Reshaping a nanobody against a LuxR-type helix-turn-helix protein

A phenylalanine on a helix, with leucines and an isoleucine nearby and charged residues around them, marks this site on the target, an HTH luxR-type domain-containing protein from Epilithonimonas. All structures and outcomes here are computed, not measured.

Target sequence: MIFVLKKIRYTEFKINEVMQDVVLSQDVLSVDSYEEIISLARDNSSEFLFRFKEYYPSFIDKLLEIEPKLKTSELTFCAYLKLNFSTKDIATYTFVTPKAVQNRKNRIRKKLSIDSNIDIYVWFNNIK

Starting nanobody: EVQLVESGGGLVQAGGSLRLSCVASGIDISKDFIAWYRQPPGNERDWVATIYKERTSYADSVKGRFTVSRDNAKNTLYLQMNSLEPEDTATYYCWDLWYDIWGQGTLVTVSS

Here is the predicted structure of the unmutated complex.
Amino acid sequence: MIFVLKKIRYTEFKINEVMQDVVLSQDVLSVDSYEEIISLARDNSSEFLFRFKEYYPSFIDKLLEIEPKLKTSELTFCAYLKLNFSTKDIATYTFVTPKAVQNRKNRIRKKLSIDSNIDIYVWFNNIK
Amino acid sequence: EVQLVESGGGLVQAGGSLRLSCVASGIDISKDFIAWYRQPPGNERDWVATIYKERTSYADSVKGRFTVSRDNAKNTLYLQMNSLEPEDTATYYCWDLWYDIWGQGTLVTVSS
């Protein structure tokens, strides 16, 4: 009885620590701010890019330094990739086909000179 | 309301110079990503130059001939165009990235 209760409490404490560590790995943003930006992205909100710029200013600055010809729609698409939205998610939220999203990934990869051997999500997550 | 208004276009001989202006209202150009584009007759809009914070970038075709600058007191962006060539003939537009808004454009014609 006592050993079982201690094991249950330890497991529950460990799970909560992992959840808190995941939130803190987004140490640029609070939980509320991260949830706000995710909600704006899912809603395809016109406010998404303005709020994204406020929350990820270093990412924005670095990306525009790499490619000063980025258009608003391309920057918005890059923001979706930075947030780890899948091809399927982006297609759903922006009302296009998954093939159209894959074509946009290919065009962005060319525009940013992303090596075909590098995972596009890894590339975007390595921009500081 | 955000507006961008270009001016300063006209007819100039090859080798000449012009300075274009883009007057902004409803935004602070010192904080915005603003660019010059041009649309040659019968063609798509091509990127010319960008200014963002303290950084400027130029298309290869205009490097060394064109200079972008701004006057924050007048909320105005400038494009100084030197050593103009007939291939520079186009309608020139300024554009703001965040609002995705264009000016009405100003026509530059370079005669040979």

Numbering runs sequentially along each chain and follows no antibody scheme. Every mutation is in the binder, and each variant is compared with the baseline, the best design so far.

What does D100R do to a CDR3 aspartate that rests against target Thr72?

Result: Computed binding drops sharply, and no reliable pose emerges. The reversed charge or the longer side chain may be responsible.

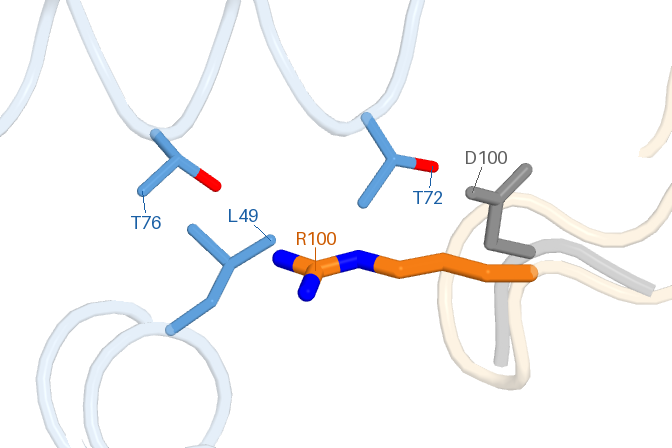
D100R overlaid on the earlier pose, with the old side chain gray, the new one orange, and target Leu49, Thr72 and Thr76 blue. In every panel, a dashed line is a polar contact in that particular model; the description keeps to bonds found in a majority of the models.

What comes of E54G, at a CDR2 glutamate with no steady target contact?

Result: The variant comes out ahead in the prediction and becomes the baseline. The glycine makes no lasting contact either, but neighbouring binder Lys53 now lies against target Asp61, its salt-bridge partner. A more flexible, less acidic loop may settle more easily there.

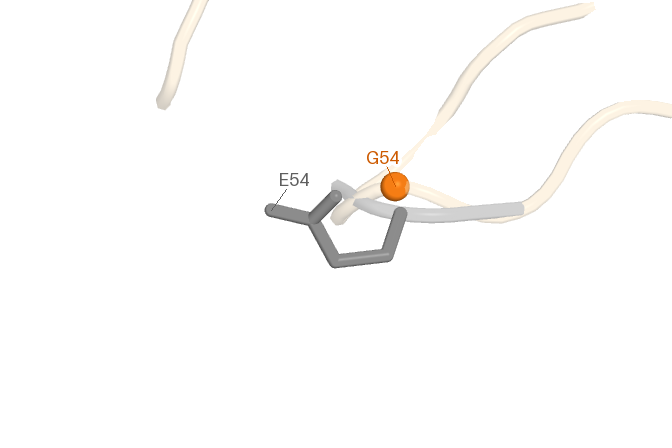
E54G, with no target residue near enough to draw.

How does D32E+Y52K fare? Binder Asp32 has no steady contact, while binder Tyr52 hydrogen-bonds to target Asp61 and touches both it and Leu64.

Result: It is predicted to bind far worse and cannot be placed with confidence. Losing the tyrosine's contacts is a plausible cause, though the mutations are not separated.

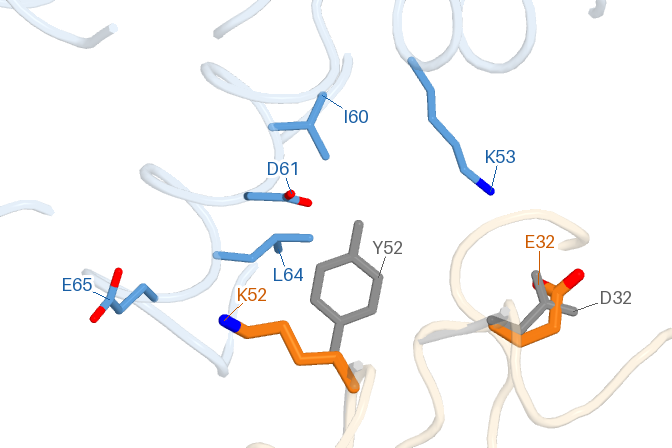
D32E+Y52K overlaid on the earlier pose, near target Lys53, Asp61 and Leu64.

What happens with L97K? This CDR3 leucine sits among target Leu64, Lys71, Thr72 and Leu75, with a backbone hydrogen bond to Thr72.

Result: The modelled interaction gets much weaker, leaving no dependable pose. A charge is probably costly among the target's leucines.

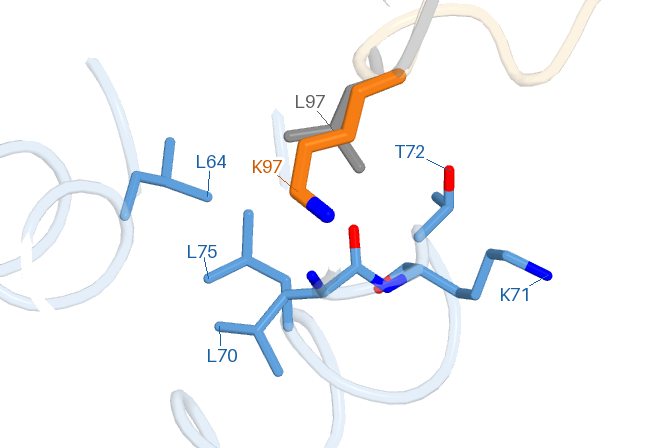
L97K overlaid on the earlier pose, among target Leu64, Lys71, Thr72 and Leu75.

What is the effect of K31R, at a CDR1 lysine that makes no consistent contact?

Result: Computed binding goes down. Arginine finds no steady partner either, so the contacts do not explain the loss.

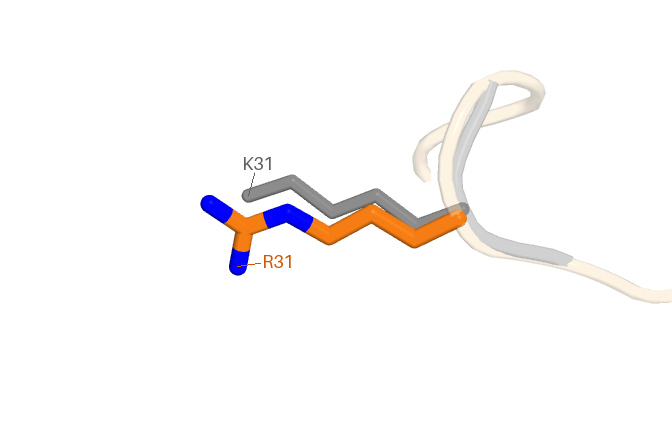
K31R, with no target residue close enough to show.

And F33M+R55N? Binder Phe33 in CDR1 leans on target Leu64 and Pro68, and binder Arg55 in CDR2 forms a salt bridge with target Glu65.

Result: The pair falls far behind in the prediction, with no trustworthy pose. Removing the ring, the charge or both could account for it.

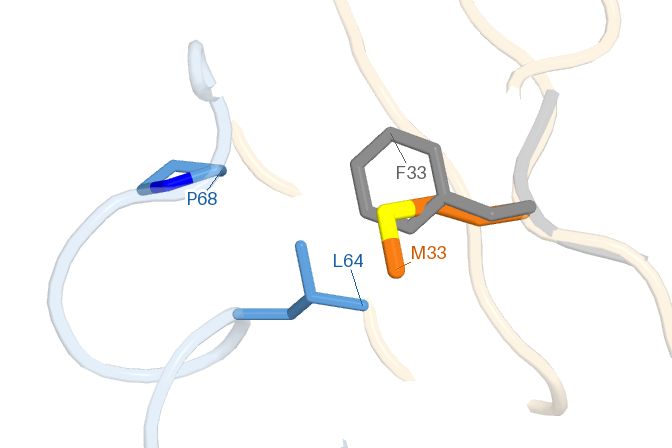
F33M overlaid on the earlier pose, beside target Leu64 and Pro68.

What does R55Y do alone, replacing the arginine paired with target Glu65?

Result: The variant is predicted to bind much worse, and its placement is uncertain. Neither tyrosine nor asparagine can form a salt bridge, which suggests the positive charge matters in this baseline.

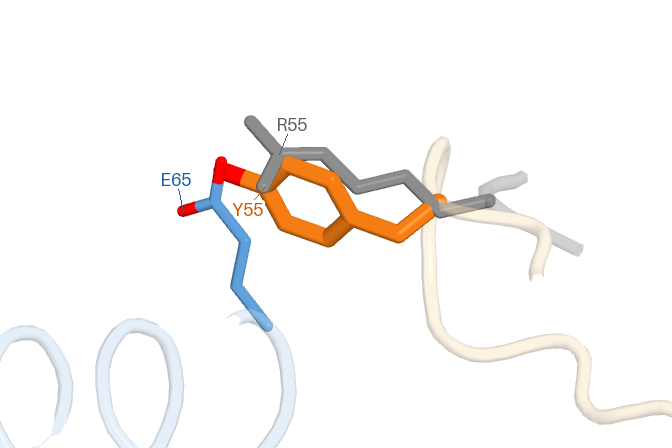
R55Y beside target Glu65.

How about F33H, changing the ring that meets target Leu64 and Pro68?

Result: The modelled interaction gets stronger, and the mutation is kept. Histidine still touches target Leu64 and hydrogen-bonds to the backbone of Pro68, while binder Trp47 loses its contact with that proline. A ring with a polar edge may suit this stretch of backbone.

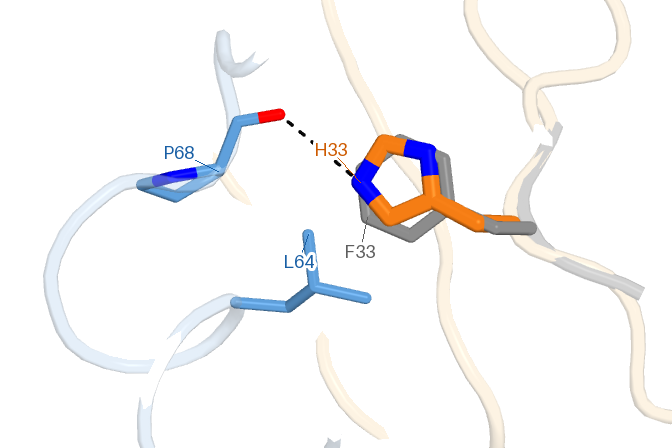
F33H with target Leu64 and Pro68.

What follows from W95Y+W98R in CDR3? Binder Trp95 touches target Lys71, and binder Trp98 nestles among target Leu49, Phe50, Lys53, Ile60, Leu64 and Leu75.

Result: Computed binding falls steeply, without a reliable pose. Arginine seems ill suited to that largely nonpolar patch, but W95Y may contribute.

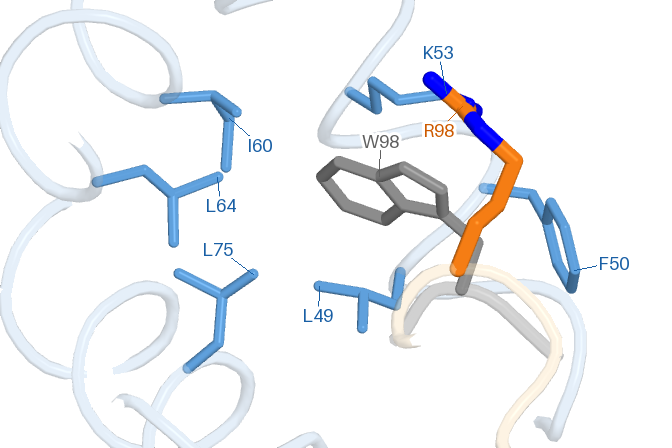
W98R overlaid on the earlier pose, among target Leu49, Phe50, Lys53 and Ile60.

What if D100G removes the side chain lying against target Thr72?

Result: The variant comes out far behind in the prediction and has no settled pose. With both arginine and glycine losing, the aspartate's charge or its influence on loop shape probably matters.

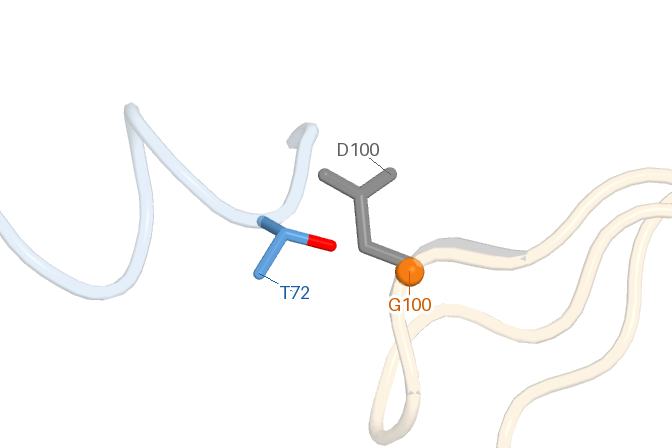
D100G overlaid on the earlier pose, next to target Thr72.

Where does Y52W lead, enlarging the CDR2 residue that hydrogen-bonds to target Asp61 and touches Leu64?

Result: The modelled interaction is much weaker. Tryptophan keeps the same partners, including a hydrogen bond to target Asp61, so the contacts leave the drop unexplained.

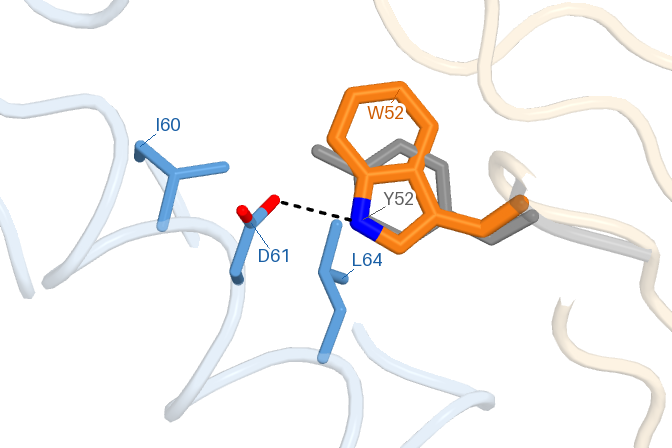
Y52W with target Ile60, Asp61 and Leu64.

How does S57G+W95H compare, given that binder Ser57 in CDR2 touches target Pro68 and binder Trp95 meets target Lys71?

Result: It is predicted to bind far worse, with no convincing placement. Both side chains shrink and may give up useful packing, but neither can be singled out.

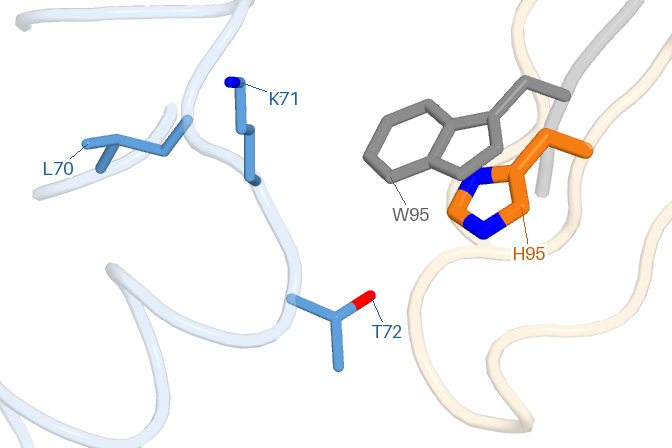
W95H near target Leu70, Lys71 and Thr72.

What about D32L+W98F? Binder Asp32 in CDR1 only grazes target Lys53, while binder Trp98 spans the nonpolar patch that includes target Phe50.

Result: Computed binding goes up, and both mutations join the baseline. The pose shifts. Binder Phe98 keeps target Leu49, Phe50, Lys53 and Ile60 but no longer reaches Leu64 or Leu75. Binder Leu32, Ile27 and Lys31 gather on target Phe50, and Lys31 adds a backbone hydrogen bond to target Lys53. In exchange, binder His33 loses its contacts and framework Trp47 leaves target Lys69. Covering the target's phenylalanine more fully may explain the gain, which belongs to the pair.

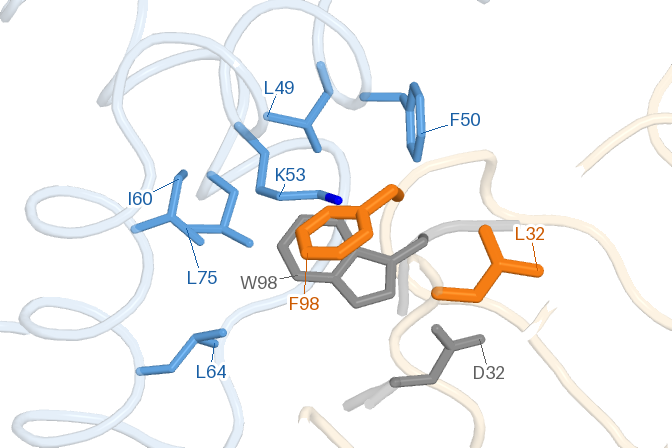
D32L+W98F with target Leu49, Phe50, Lys53, Ile60, Leu64 and Leu75.

What does K53G+F98R bring? Binder Lys53 forms a salt bridge with target Asp61, and binder Phe98 lies against target Leu49, Phe50, Lys53 and Ile60.

Result: The modelled interaction weakens greatly, and no clear pose remains. Deleting the salt bridge or putting a charge in the nonpolar patch could each be costly.

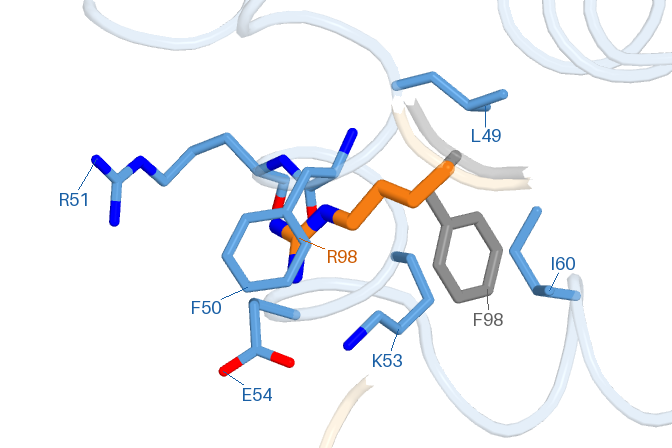
F98R overlaid on the earlier pose, near target Leu49, Phe50, Lys53 and Ile60.

How does L97Y do, in place of the leucine among target Leu64, Lys71, Thr72 and Leu75?

Result: It lands far behind in the prediction, lacking a dependable pose. Tyrosine may be too bulky or too polar for this space.

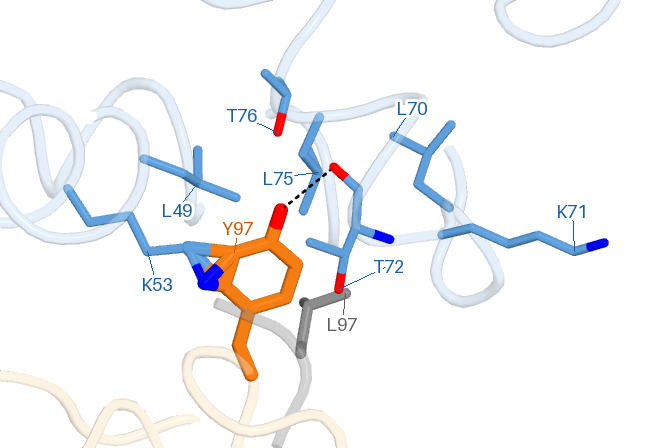
L97Y with target Leu70, Lys71, Thr72 and Leu75.

What happens when Y52I replaces the ring that touches target Leu64 and hydrogen-bonds to Asp61?

Result: Computed binding goes down sharply. Isoleucine makes no steady contact, binder Lys31 loses a salt bridge with target Glu54, and binder Leu32 leaves target Phe50. The tyrosine may help hold the wider interface in position.

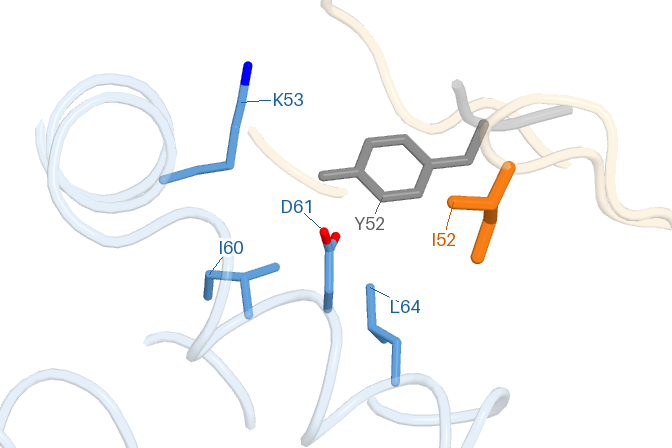
Y52I with target Lys53, Ile60, Asp61 and Leu64.

And Y52F, which takes the hydroxyl off the tyrosine that meets target Asp61 and Leu64?

Result: The variant is predicted to bind much worse. The ring now lies against target Phe50, Lys53 and Glu54, and binder Lys31 loses its salt bridge. The hydroxyl probably helps fix the pose, although Y52W suggests that a hydrogen bond alone is not enough.

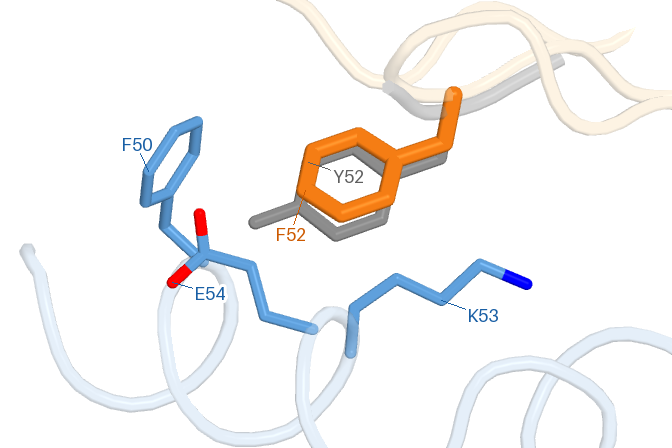
Y52F with the old binder overlaid on the new pose, beside target Phe50, Lys53 and Glu54.

What does L97D do where leucine contacts target Leu64, Lys71, Thr72 and Leu75?

Result: The modelled interaction gets far weaker, with no reliable placement. As lysine and tyrosine also lose here, the position seems to need leucine's size and nonpolar surface.

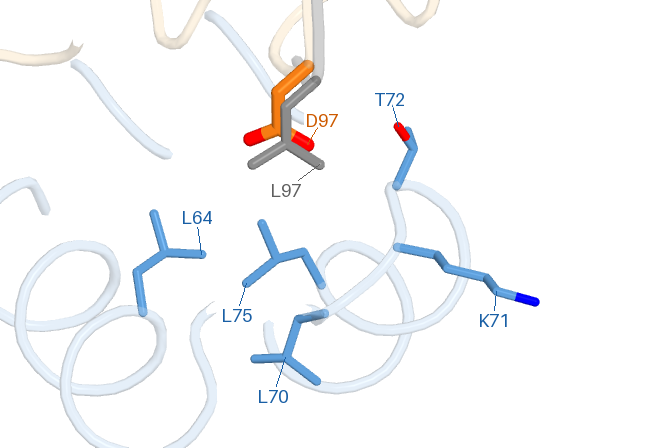
L97D overlaid on the earlier pose, among target Leu64, Lys71, Thr72 and Leu75.

The best design overall carries D32L+F33H+E54G+W98F. It is predicted to bind far better than the starting nanobody, and its interface is modelled with confidence.

Final sequence: EVQLVESGGGLVQAGGSLRLSCVASGIDISKLHIAWYRQPPGNERDWVATIYKGRTSYADSVKGRFTVSRDNAKNTLYLQMNSLEPEDTATYYCWDLFYDIWGQGTLVTVSS

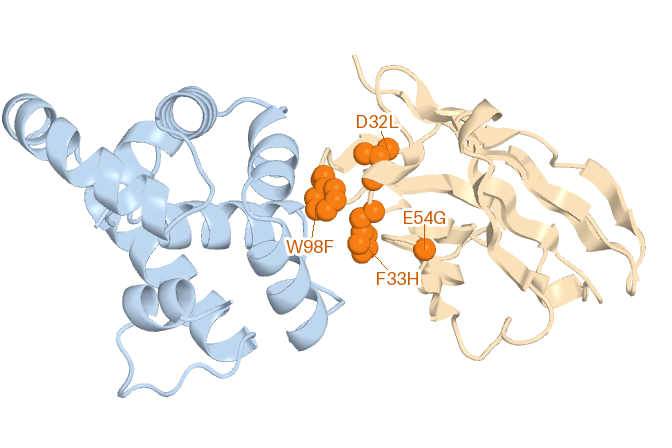
The whole final complex, with the target pale blue, the binder pale orange and the changed side chains as orange spheres.

What does this target want from a binder? The predictions favor a nonpolar centre supplied by CDR3: leucine at binder position 97 against target Leu64 and Leu75, and an aromatic ring at 98 against target Leu49, Phe50 and Ile60. They prefer binder Phe98 together with Leu32, an arrangement in which binder Ile27, Lys31 and Tyr99 also surround target Phe50.

Around that centre, they favor binder Tyr52 and Lys53 facing target Asp61, and binder Asp100 beside target Thr72. The best model also pairs binder Lys31 with target Glu54 and hydrogen-bonds binder Tyr99 to target Glu47. Binder Gly54 and His33 each improve the prediction when introduced, though neither has a steady contact in the final complex.

The predictions disfavor a charge or a tyrosine at binder position 97, arginine or glycine at 100, tyrosine at 55, every replacement tried for Tyr52 and, less severely, arginine at 31. Arginine at 98 and smaller rings at 95 also look unpromising, though they appear only alongside other mutations.